# Shaping a minibinder against a GNAT acetyltransferase

The target was a GNAT family acetyltransferase from Actinomycetes, and the binder was an 86-residue helical miniprotein.

Target sequence: MESVTLATGSADADELAAVAAQTFPLACPPSTPAEDIASFIDAHLSAGRFADYLADPRRAIITAAHDGRIIGYAMLIRDAAGNTAELSKIYVLPDHHGTGASTALMDRALATAESWGVRCVWLGVNQANQRAQRFYAKSGFNVNGTRTFQVGTRLENDYLMVRELG

Starting binder: NDDEEKAQRLEMFREFFKFMIGRFFRNAEKNGGATREEVRRMLKFLRESRRYQREYFGGDGDDDDDDDFDDFDYDAIMRRVRAAVR

In silico complex, binder last:
């Protein structure tokens, strides 16, 4: 692990929000109005939202840091029954892709879920997103089912991918 | 590293896209439809999103045999957006 430091459950919510604000606009079309980007950030990626996540006993945020600064994070959510967990998010700043940071975050997330005693970790990924599916497969996830949801007037399909623990 | 970056960006883009579409239709329902300007802005967003998705996530030839051009049925969504004008 090159100088990346992992931590679980303790992080500065303002720093997490700053990382999210740096990464999210890169996923948007270049001509996206700044106010729409800001609206999404305020609704989902604010310091207040991250503070709520950090305080939630069913969630764990794992961070990766380089030179004392957060460069990526992952989030787990323990299901209400307490015997499974969802990997809800995993992000790394673009300048740190290909350095092993995503794999390190994934490994720590799986270890955290194992420490909770859950049977498996699962996630949803769009059936068309082959790149994400390959990354998750390298981490031991396998397709275990499907789900549907509606976007506008169209049903979209996800795979449910599962990593057994234990 | 390009596979990891593109995978993460695609998931973030999908979250944003759903947010924009959801907000548009929720507001249109609340207000008895959408204004012509709201429809124009959303159609512009949809066209630009389609182009961005094809350019950034589309295949570069034979690098990824399973890449799709579009994650969403943009034409169907655009038809619904146009129909929301009040």
């Amino acid at each position: 692990m090159e100088s990346v430091t992992l931590a679980t459950g303790s992080a500065d919510a303002d720093e997490l929000a700053a990382v999210a604000a740096q990464t999210f606009p890169l996923a948007c079309p270049p001509s996206t109005p700044a106010e729409d980007i800001a609206s999404f950030i305020d609704a989902h990626l604010s310091a207040g939202r991250f503070a709520d996540y950090l305080a939630d006993p069913r969630r764990a945020i794992i961070t990766a840091a380089h030179d004392g600064r957060i460069i990526g994070y992952a989030m787990l959510i323990r299901d209400a029954a307490g015997n499974t967990a969802e990997l809800s998010k995993i992000y790394v700043l673009p300048d740190h892709h290909g350095t092993g940071a995503s794999t390190a975050l994934m490994d720590r997330a799986l270890a955290t879920a194992e420490s909770w005693g859950v049977r498996c970790v699962w996630l949803g990924v769009n059936q068309a997103n082959q790149r994400a599916q390959r990354f998750y497969a390298k981490s031991g996830f396998n397709v275990n089912g499907t789900r549907t949801f509606q976007v506008g007037t169209r049903l979209e399909n996800d795979y449910l991918m599962v990593r057994e623990l234990g | 590293n390009d596979d990891e970056e593109k995978a993460q960006r695609l998931e973030m883009f999908r979250e944003f896209f759903k947010f924009m579409i959801g907000r548009f239709f929720r507001n249109a329902e609340k207000n008895g439809g959408a204004t012509r300007e709201e429809v124009r802005r959303m159609l512009k967003f949809l066209r630009e999103s389609r182009r961005y998705q094809r350019e950034y996530f589309g295949g570069d030839g034979d690098d990824d045999d399973d890449d799709d051009f579009d994650d969403f049925d943009y034409d169907a969504i655009m038809r619904r957006v146009r129909a929301a004008v009040r």

The binder's first helix lay across a site spanning the target's Phe24 to His44, Lys89 to Ser102, and Asn126 to Asp158. All structures and effects on binding were computed, not measured. Below, changed residues belong to the binder, and the residues they touch belong to the target.

## Trial 1

Asp3Trp + Glu5Tyr + Arg9Met + Phe16Tyr altered the first helix. Asp3 had formed salt bridges with Arg131 and Arg134, Glu5 touched His97, Arg9 met Leu26 and Ala27, and Phe16 nestled among Phe24, Cys28, Thr32, Asp36 and Phe40.

The variant was predicted to bind far worse. Trp3 reached Phe135 but surrendered the salt bridges, and Tyr16 lost Asp36. Either loss may have contributed.

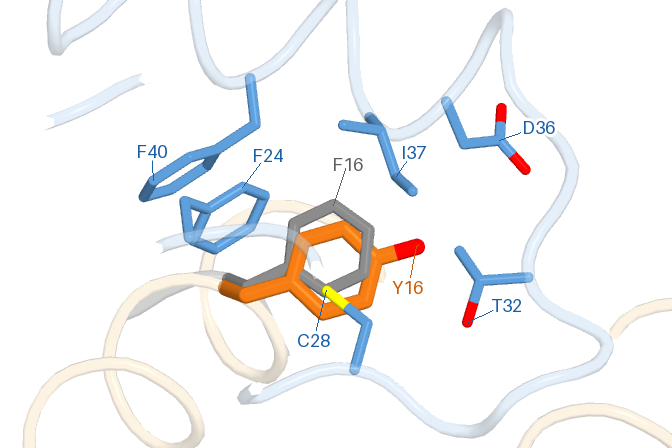
Phe16Tyr near Phe24, Cys28 and Phe40, with the old side chain gray, the new one orange and target residues blue. Throughout, dashed lines are the polar contacts of just the one model drawn; a bond that most other predictions lack is treated as absent in the text.

## Trial 2

Asn1Glu + Arg9Val + Phe16Tyr replaced a contact with Gly98 and revisited the residues facing Ala27 and Phe24.

This was a much poorer predicted binder, with no reliable placement. Tyr16 featured in both setbacks, hinting that its hydroxyl suited the largely nonpolar pocket badly, though position 9 also changed both times.

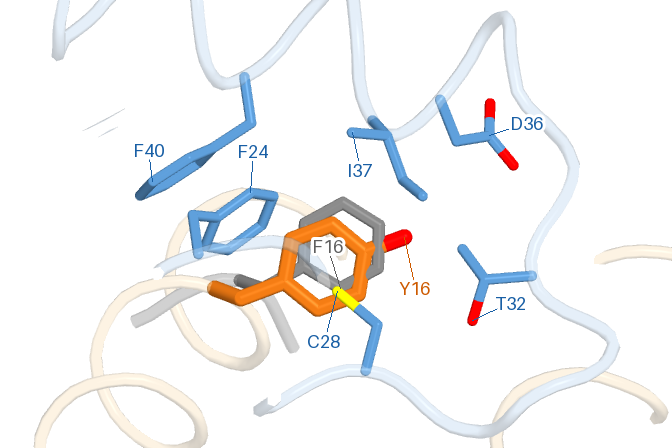
Phe16Tyr among Phe24, Thr32, Ile37 and Phe40.

## Trial 3

In Glu5Asp + Arg9Asp + Glu11Gly + Asp64Glu, the old residues had respectively touched His97, rested against Leu26 and Ala27, hydrogen-bonded to Asn129, and made no lasting contact.

A weaker binder was expected. Asp5 and Asp9 found new hydrogen bonds, but position 9 left Leu26 and Ala27, and Gly11 held nothing. Glycine may also have loosened the helix.

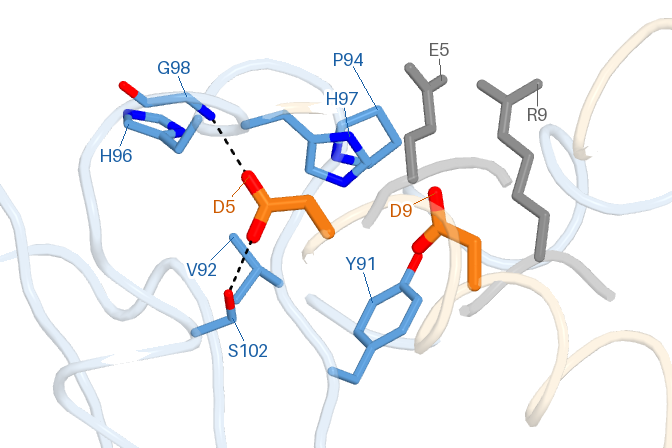
Glu5Asp and Arg9Asp near His97, Gly98 and Ser102.

## Trial 4

Glu4Lys + Leu10Lys + Met20Leu + Arg23Leu changed residues touching Ser102, Asn129 and, for the last two, Asp36.

Predicted binding was far worse, and the complex was too uncertain to interpret. Leucine could not have preserved Arg23's salt bridge to Asp36, one possible cause.

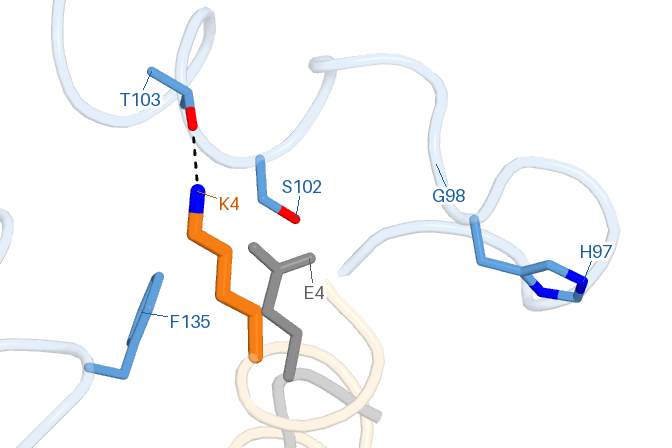
Glu4Lys near His97, Ser102 and Phe135.

## Trial 5

Next came Ala7Ser + Glu11Asp + Phe19Lys. Ala7 had sat against Arg131 and Ala132, Glu11 bonded to Asn129, and Phe19 covered Ser39, Phe40 and His44.

The result was expected to be a much weaker binder and could not be docked convincingly. Trading an aromatic ring for a charge beside Phe40 was plausibly costly.

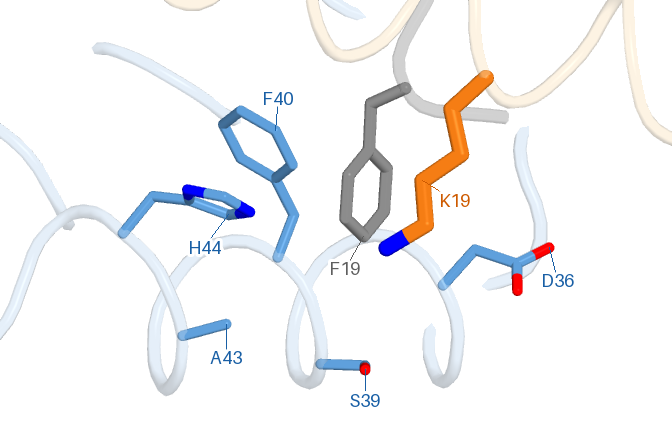
Phe19Lys beside Ser39, Phe40 and His44.

## Trial 6

Ser49Met + Asp64Tyr + Asp66Gln + Phe72Val lay outside the first helix. Ser49 had grazed Pro29, neither aspartate made lasting contact, and Phe72 leaned on Val151 and Glu156.

It was predicted to bind much worse, with no dependable arrangement. Shrinking Phe72, the only substantial contact involved, was a likely contributor.

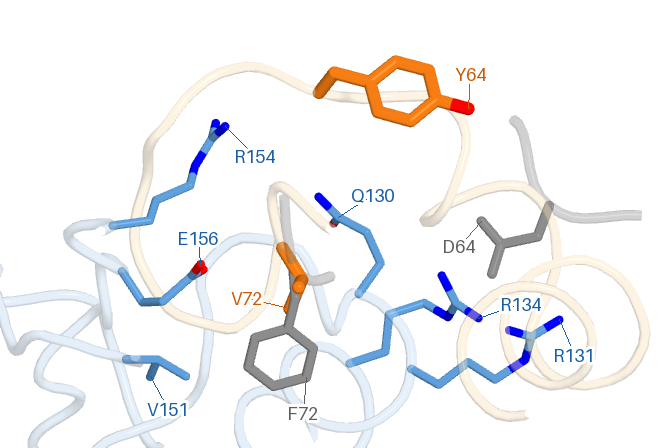
Phe72Val and Asp64Tyr, overlaid on the earlier pose, with Arg131, Val151 and Glu156.

## Trial 7

Glu4Asp + Gln8Asn + Glu11Leu + Phe16Met changed the Ser102 contact, Gln8's hydrogen bonds to Val92, His97 and Ser102, the Asn129 bond, and the ring beside Phe24.

This gave a poorer predicted binder. The shorter Asn8 bonded only to Ser102, Leu11 merely brushed its neighbors, and Met16 stayed in the pocket. Lost hydrogen bonds may explain the decline.

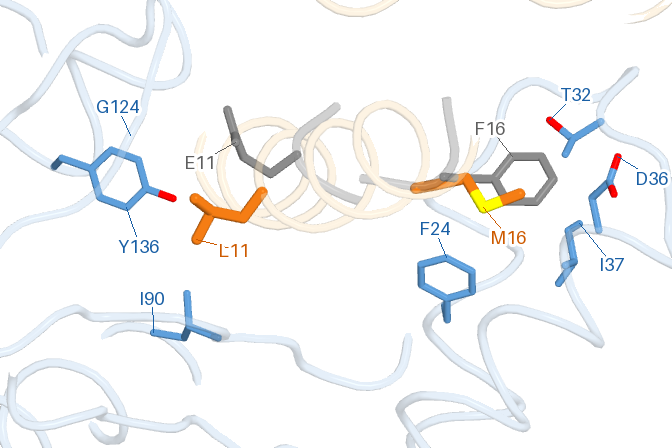
Phe16Met and Glu11Leu with Phe24, Phe40, Ile90 and Tyr136.

## Trial 8

Leu10Ala + Glu11Gly + Arg14Gln + Phe19Ile replaced both residues touching Asn129, a salt bridge to Asp158, and the ring against Phe40.

A far weaker binder was expected, and its position was unresolved. Every side chain became smaller, perhaps leaving too little surface in contact.

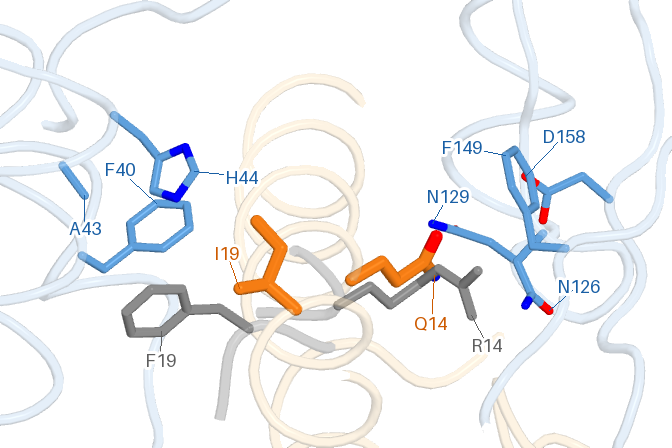
Phe19Ile and Arg14Gln with Phe40, His44, Asn126 and Asp158.

## Trial 9

Gln8Phe + Leu10Phe + Tyr52Phe replaced Gln8's hydrogen bonds around His97, Leu10's contact with Asn129, and a tyrosine bonded to Leu26's backbone.

The variant was predicted to bind better and became the working design. Phe8 settled among Ile90, Tyr91, Val92, His97, Ser102 and Phe135. Phe10 spread across Asn126, Ala128 and Asn129, while Phe52 still covered Ala27 through Pro30. Broader packing probably outweighed the lost hydrogen bonds.

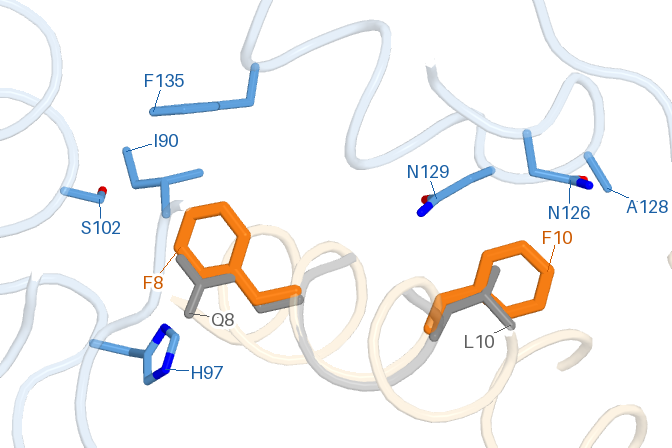
Gln8Phe and Leu10Phe with Ile90, His97, Asn126, Asn129 and Phe135.

## Trial 10

Phe13His + Arg14Glu + Met20Gln + Ile21Val followed. Phe13 had touched Ala27 and Pro29, Arg14 paired with Glu156 and Asp158, Met20 rested on Asp36, and Ile21 skimmed Val151.

This better predicted binder became the working design. His13 hydrogen-bonded to Ala27's backbone, Glu14 to Asn126, and Gln20 to Asp36, while Val21 settled against Val151. Elsewhere, the binder's Glu11 switched from Asn129 to Tyr136. Together these apparently offset the lost salt bridges and Glu14's like charge near Asp158.

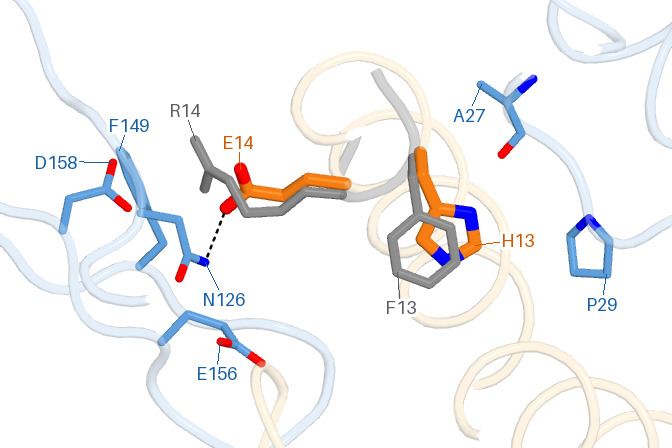
Arg14Glu and Phe13His with Ala27, Pro29, Asn126 and Asp158.

## Trial 11

Phe10Met + His13Ile + Arg80Ile exchanged the ring over Asn126 and Ala128 and residues hydrogen-bonded to Ala27 and Thr153.

The variant was expected to be a far weaker binder, and no trustworthy complex emerged. Isoleucine side chains could supply neither bond, which may have mattered.

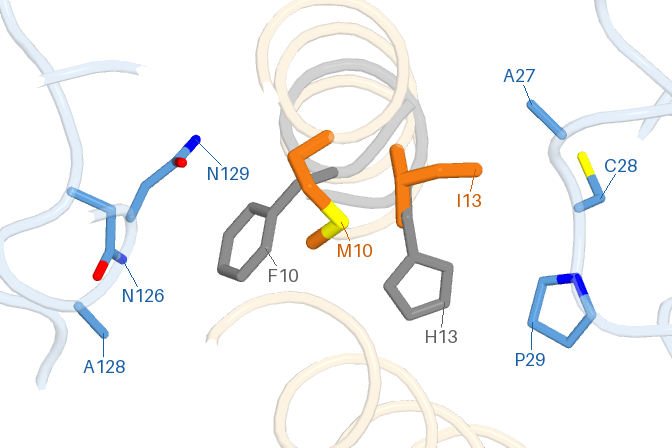
Phe10Met and His13Ile with Ala27, Pro29, Asn126 and Ala128.

## Trial 12

Phe8Ile + Met12Gln + His13Gln altered the ring in the Ile90 pocket, a contact with Ala27 and Tyr91, and the bond to Ala27's backbone.

It was a much poorer predicted binder. Ile8 lost Tyr91, Val92, His97 and Ser102, Gln12 touched Phe24 and Tyr91, and Gln13 made no hydrogen bond. The binder's Asp3 also lost its salt bridges, suggesting that the helix had shifted.

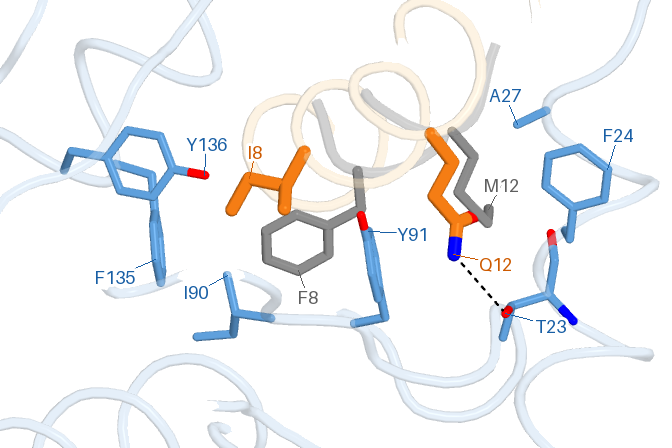
Phe8Ile and Met12Gln with Phe24, Ile90, Tyr91 and Phe135.

## Trial 13

In Phe8Tyr + Phe17Asn + Gly58Glu + Asp60Ser, the old residues had respectively filled the Ile90 pocket, touched Val151, bonded through the backbone to Arg131, and paired with Arg134.

This combination was predicted to bind far worse. Tyr8 kept only Tyr91, perhaps because its hydroxyl did not fit. The other three positions also lost their contacts, so the cause remained uncertain.

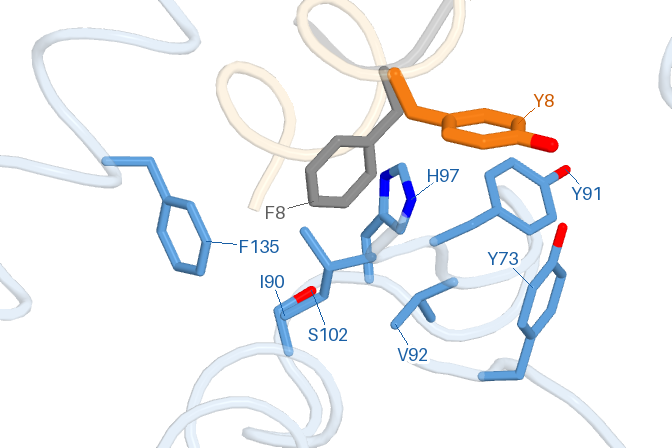
Phe8Tyr near Ile90, Tyr91, His97 and Phe135.

## Trial 14

Met12Gln + Lys18Val + Gln53Ala + Gly59Pro came next. Met12 had touched Ala27 and Tyr91, Lys18 met Val151, Gln53 had no regular partner, and Gly59 brushed Arg131.

Expected to be a stronger binder, this became the working design. Gln12 again touched Phe24 and Tyr91, suggesting that trial 12 had suffered from its other changes. Val18, Ala53 and Pro59 made little or no contact, so the gain had no clear explanation.

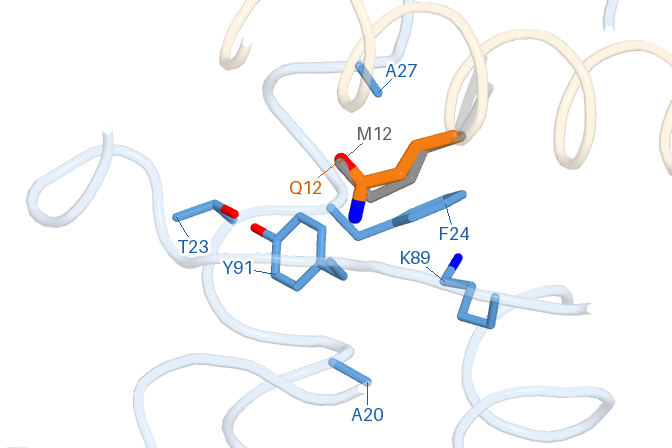
Met12Gln beside Phe24, Ala27 and Tyr91.

## Trial 15

Glu11Trp + Asp71Ser + Phe72Leu + Ile77Trp changed residues that had respectively bonded to Tyr136, bonded through the backbone to Asn126, covered Phe149, Val151 and Glu156, and grazed Arg154.

The outcome was a far poorer predicted binder. Trp11 touched Ser88, Ile90 and Tyr136 without the hydrogen bond, and Trp77 only skimmed Thr153. Ser71 and Leu72 disengaged, probably weakening the loop's hold.

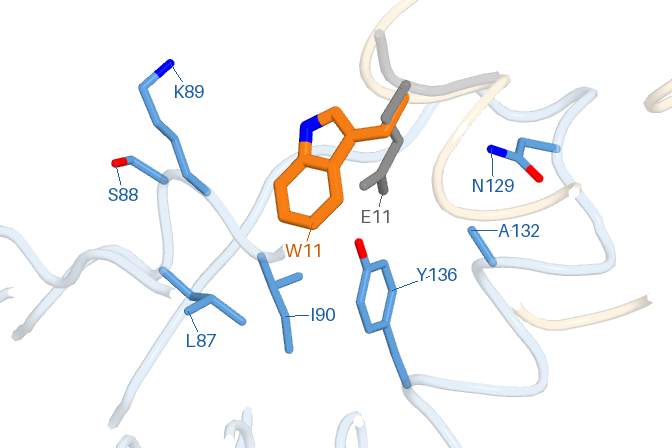
Glu11Trp near Ser88, Ile90 and Tyr136.

## Trial 16

Glu5Ser + Glu14Asp + Glu15Gln + Phe52Leu replaced contacts with Pro94 and His97, the Asn126 hydrogen bond, a salt bridge to Lys89, and the ring over Ala27 through Pro30.

The variant was predicted to bind much worse. Ser5 lost contact, Asp14 hardly reached Asn126, Gln15 kept Phe40 without the salt bridge, and Leu52 retained only Pro29. Lost reach and charge probably both contributed.

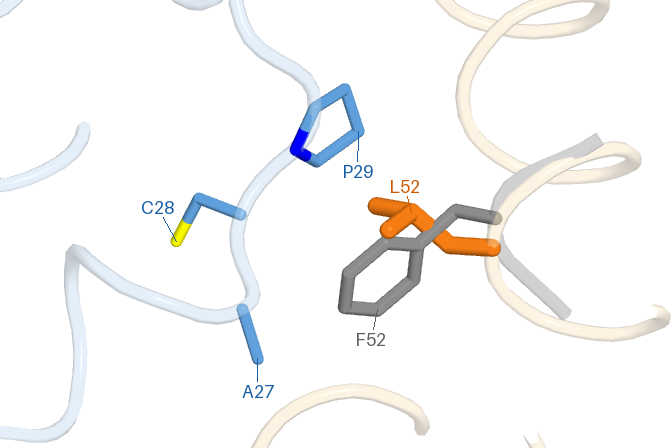
Phe52Leu beside Ala27, Cys28 and Pro29, with the old binder overlaid on the new pose.

## The final design

The best design came from trial 14 and carried the changes from trials 9, 10 and 14. It was predicted to bind far better than the start, with a confidently modelled interface.

Final binder: NDDEEKAFRFEQHEEFFVFQVGRFFRNAEKNGGATREEVRRMLKFLRESRRFAREYFGPDGDDDDDDDFDDFDYDAIMRRVRAAVR

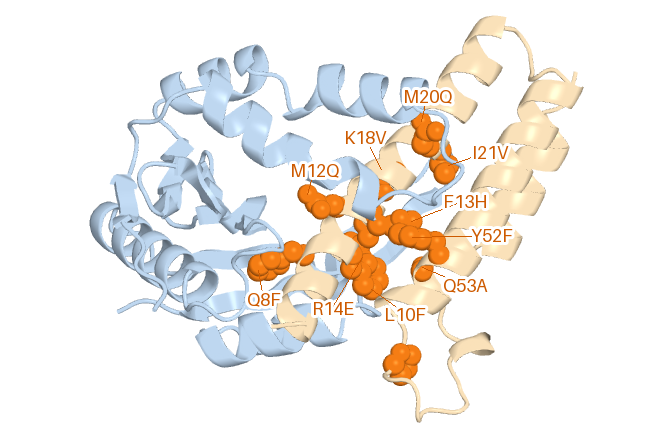
The final complex, with the target pale blue, the binder pale orange and side chains differing from the start as orange spheres.

## What this target wants

Changes always came in groups, so individual preferences remain inferences. The predictions favored phenylalanine at binder position 8 in the target's Ile90 pocket, 10 over Ala128, 16 and 19 around Phe40, 52 against Pro29, and 72 against Val151.

Around those rings, they favored well-matched polar partners. The binder's Asp3, Glu15 and Arg23 formed salt bridges with the target's Arg131 and Arg134, Lys89, and Asp36, respectively. Its Glu11, His13, Glu14 and Gln20 hydrogen-bonded to the target's Tyr136, Ala27 backbone, Asn126 and Asp36.

The predictions argued against tyrosine at binder positions 8 or 16, swapping the interface rings for aliphatic or charged side chains, replacing Glu11, and removing the charges at 3, 15 or 23.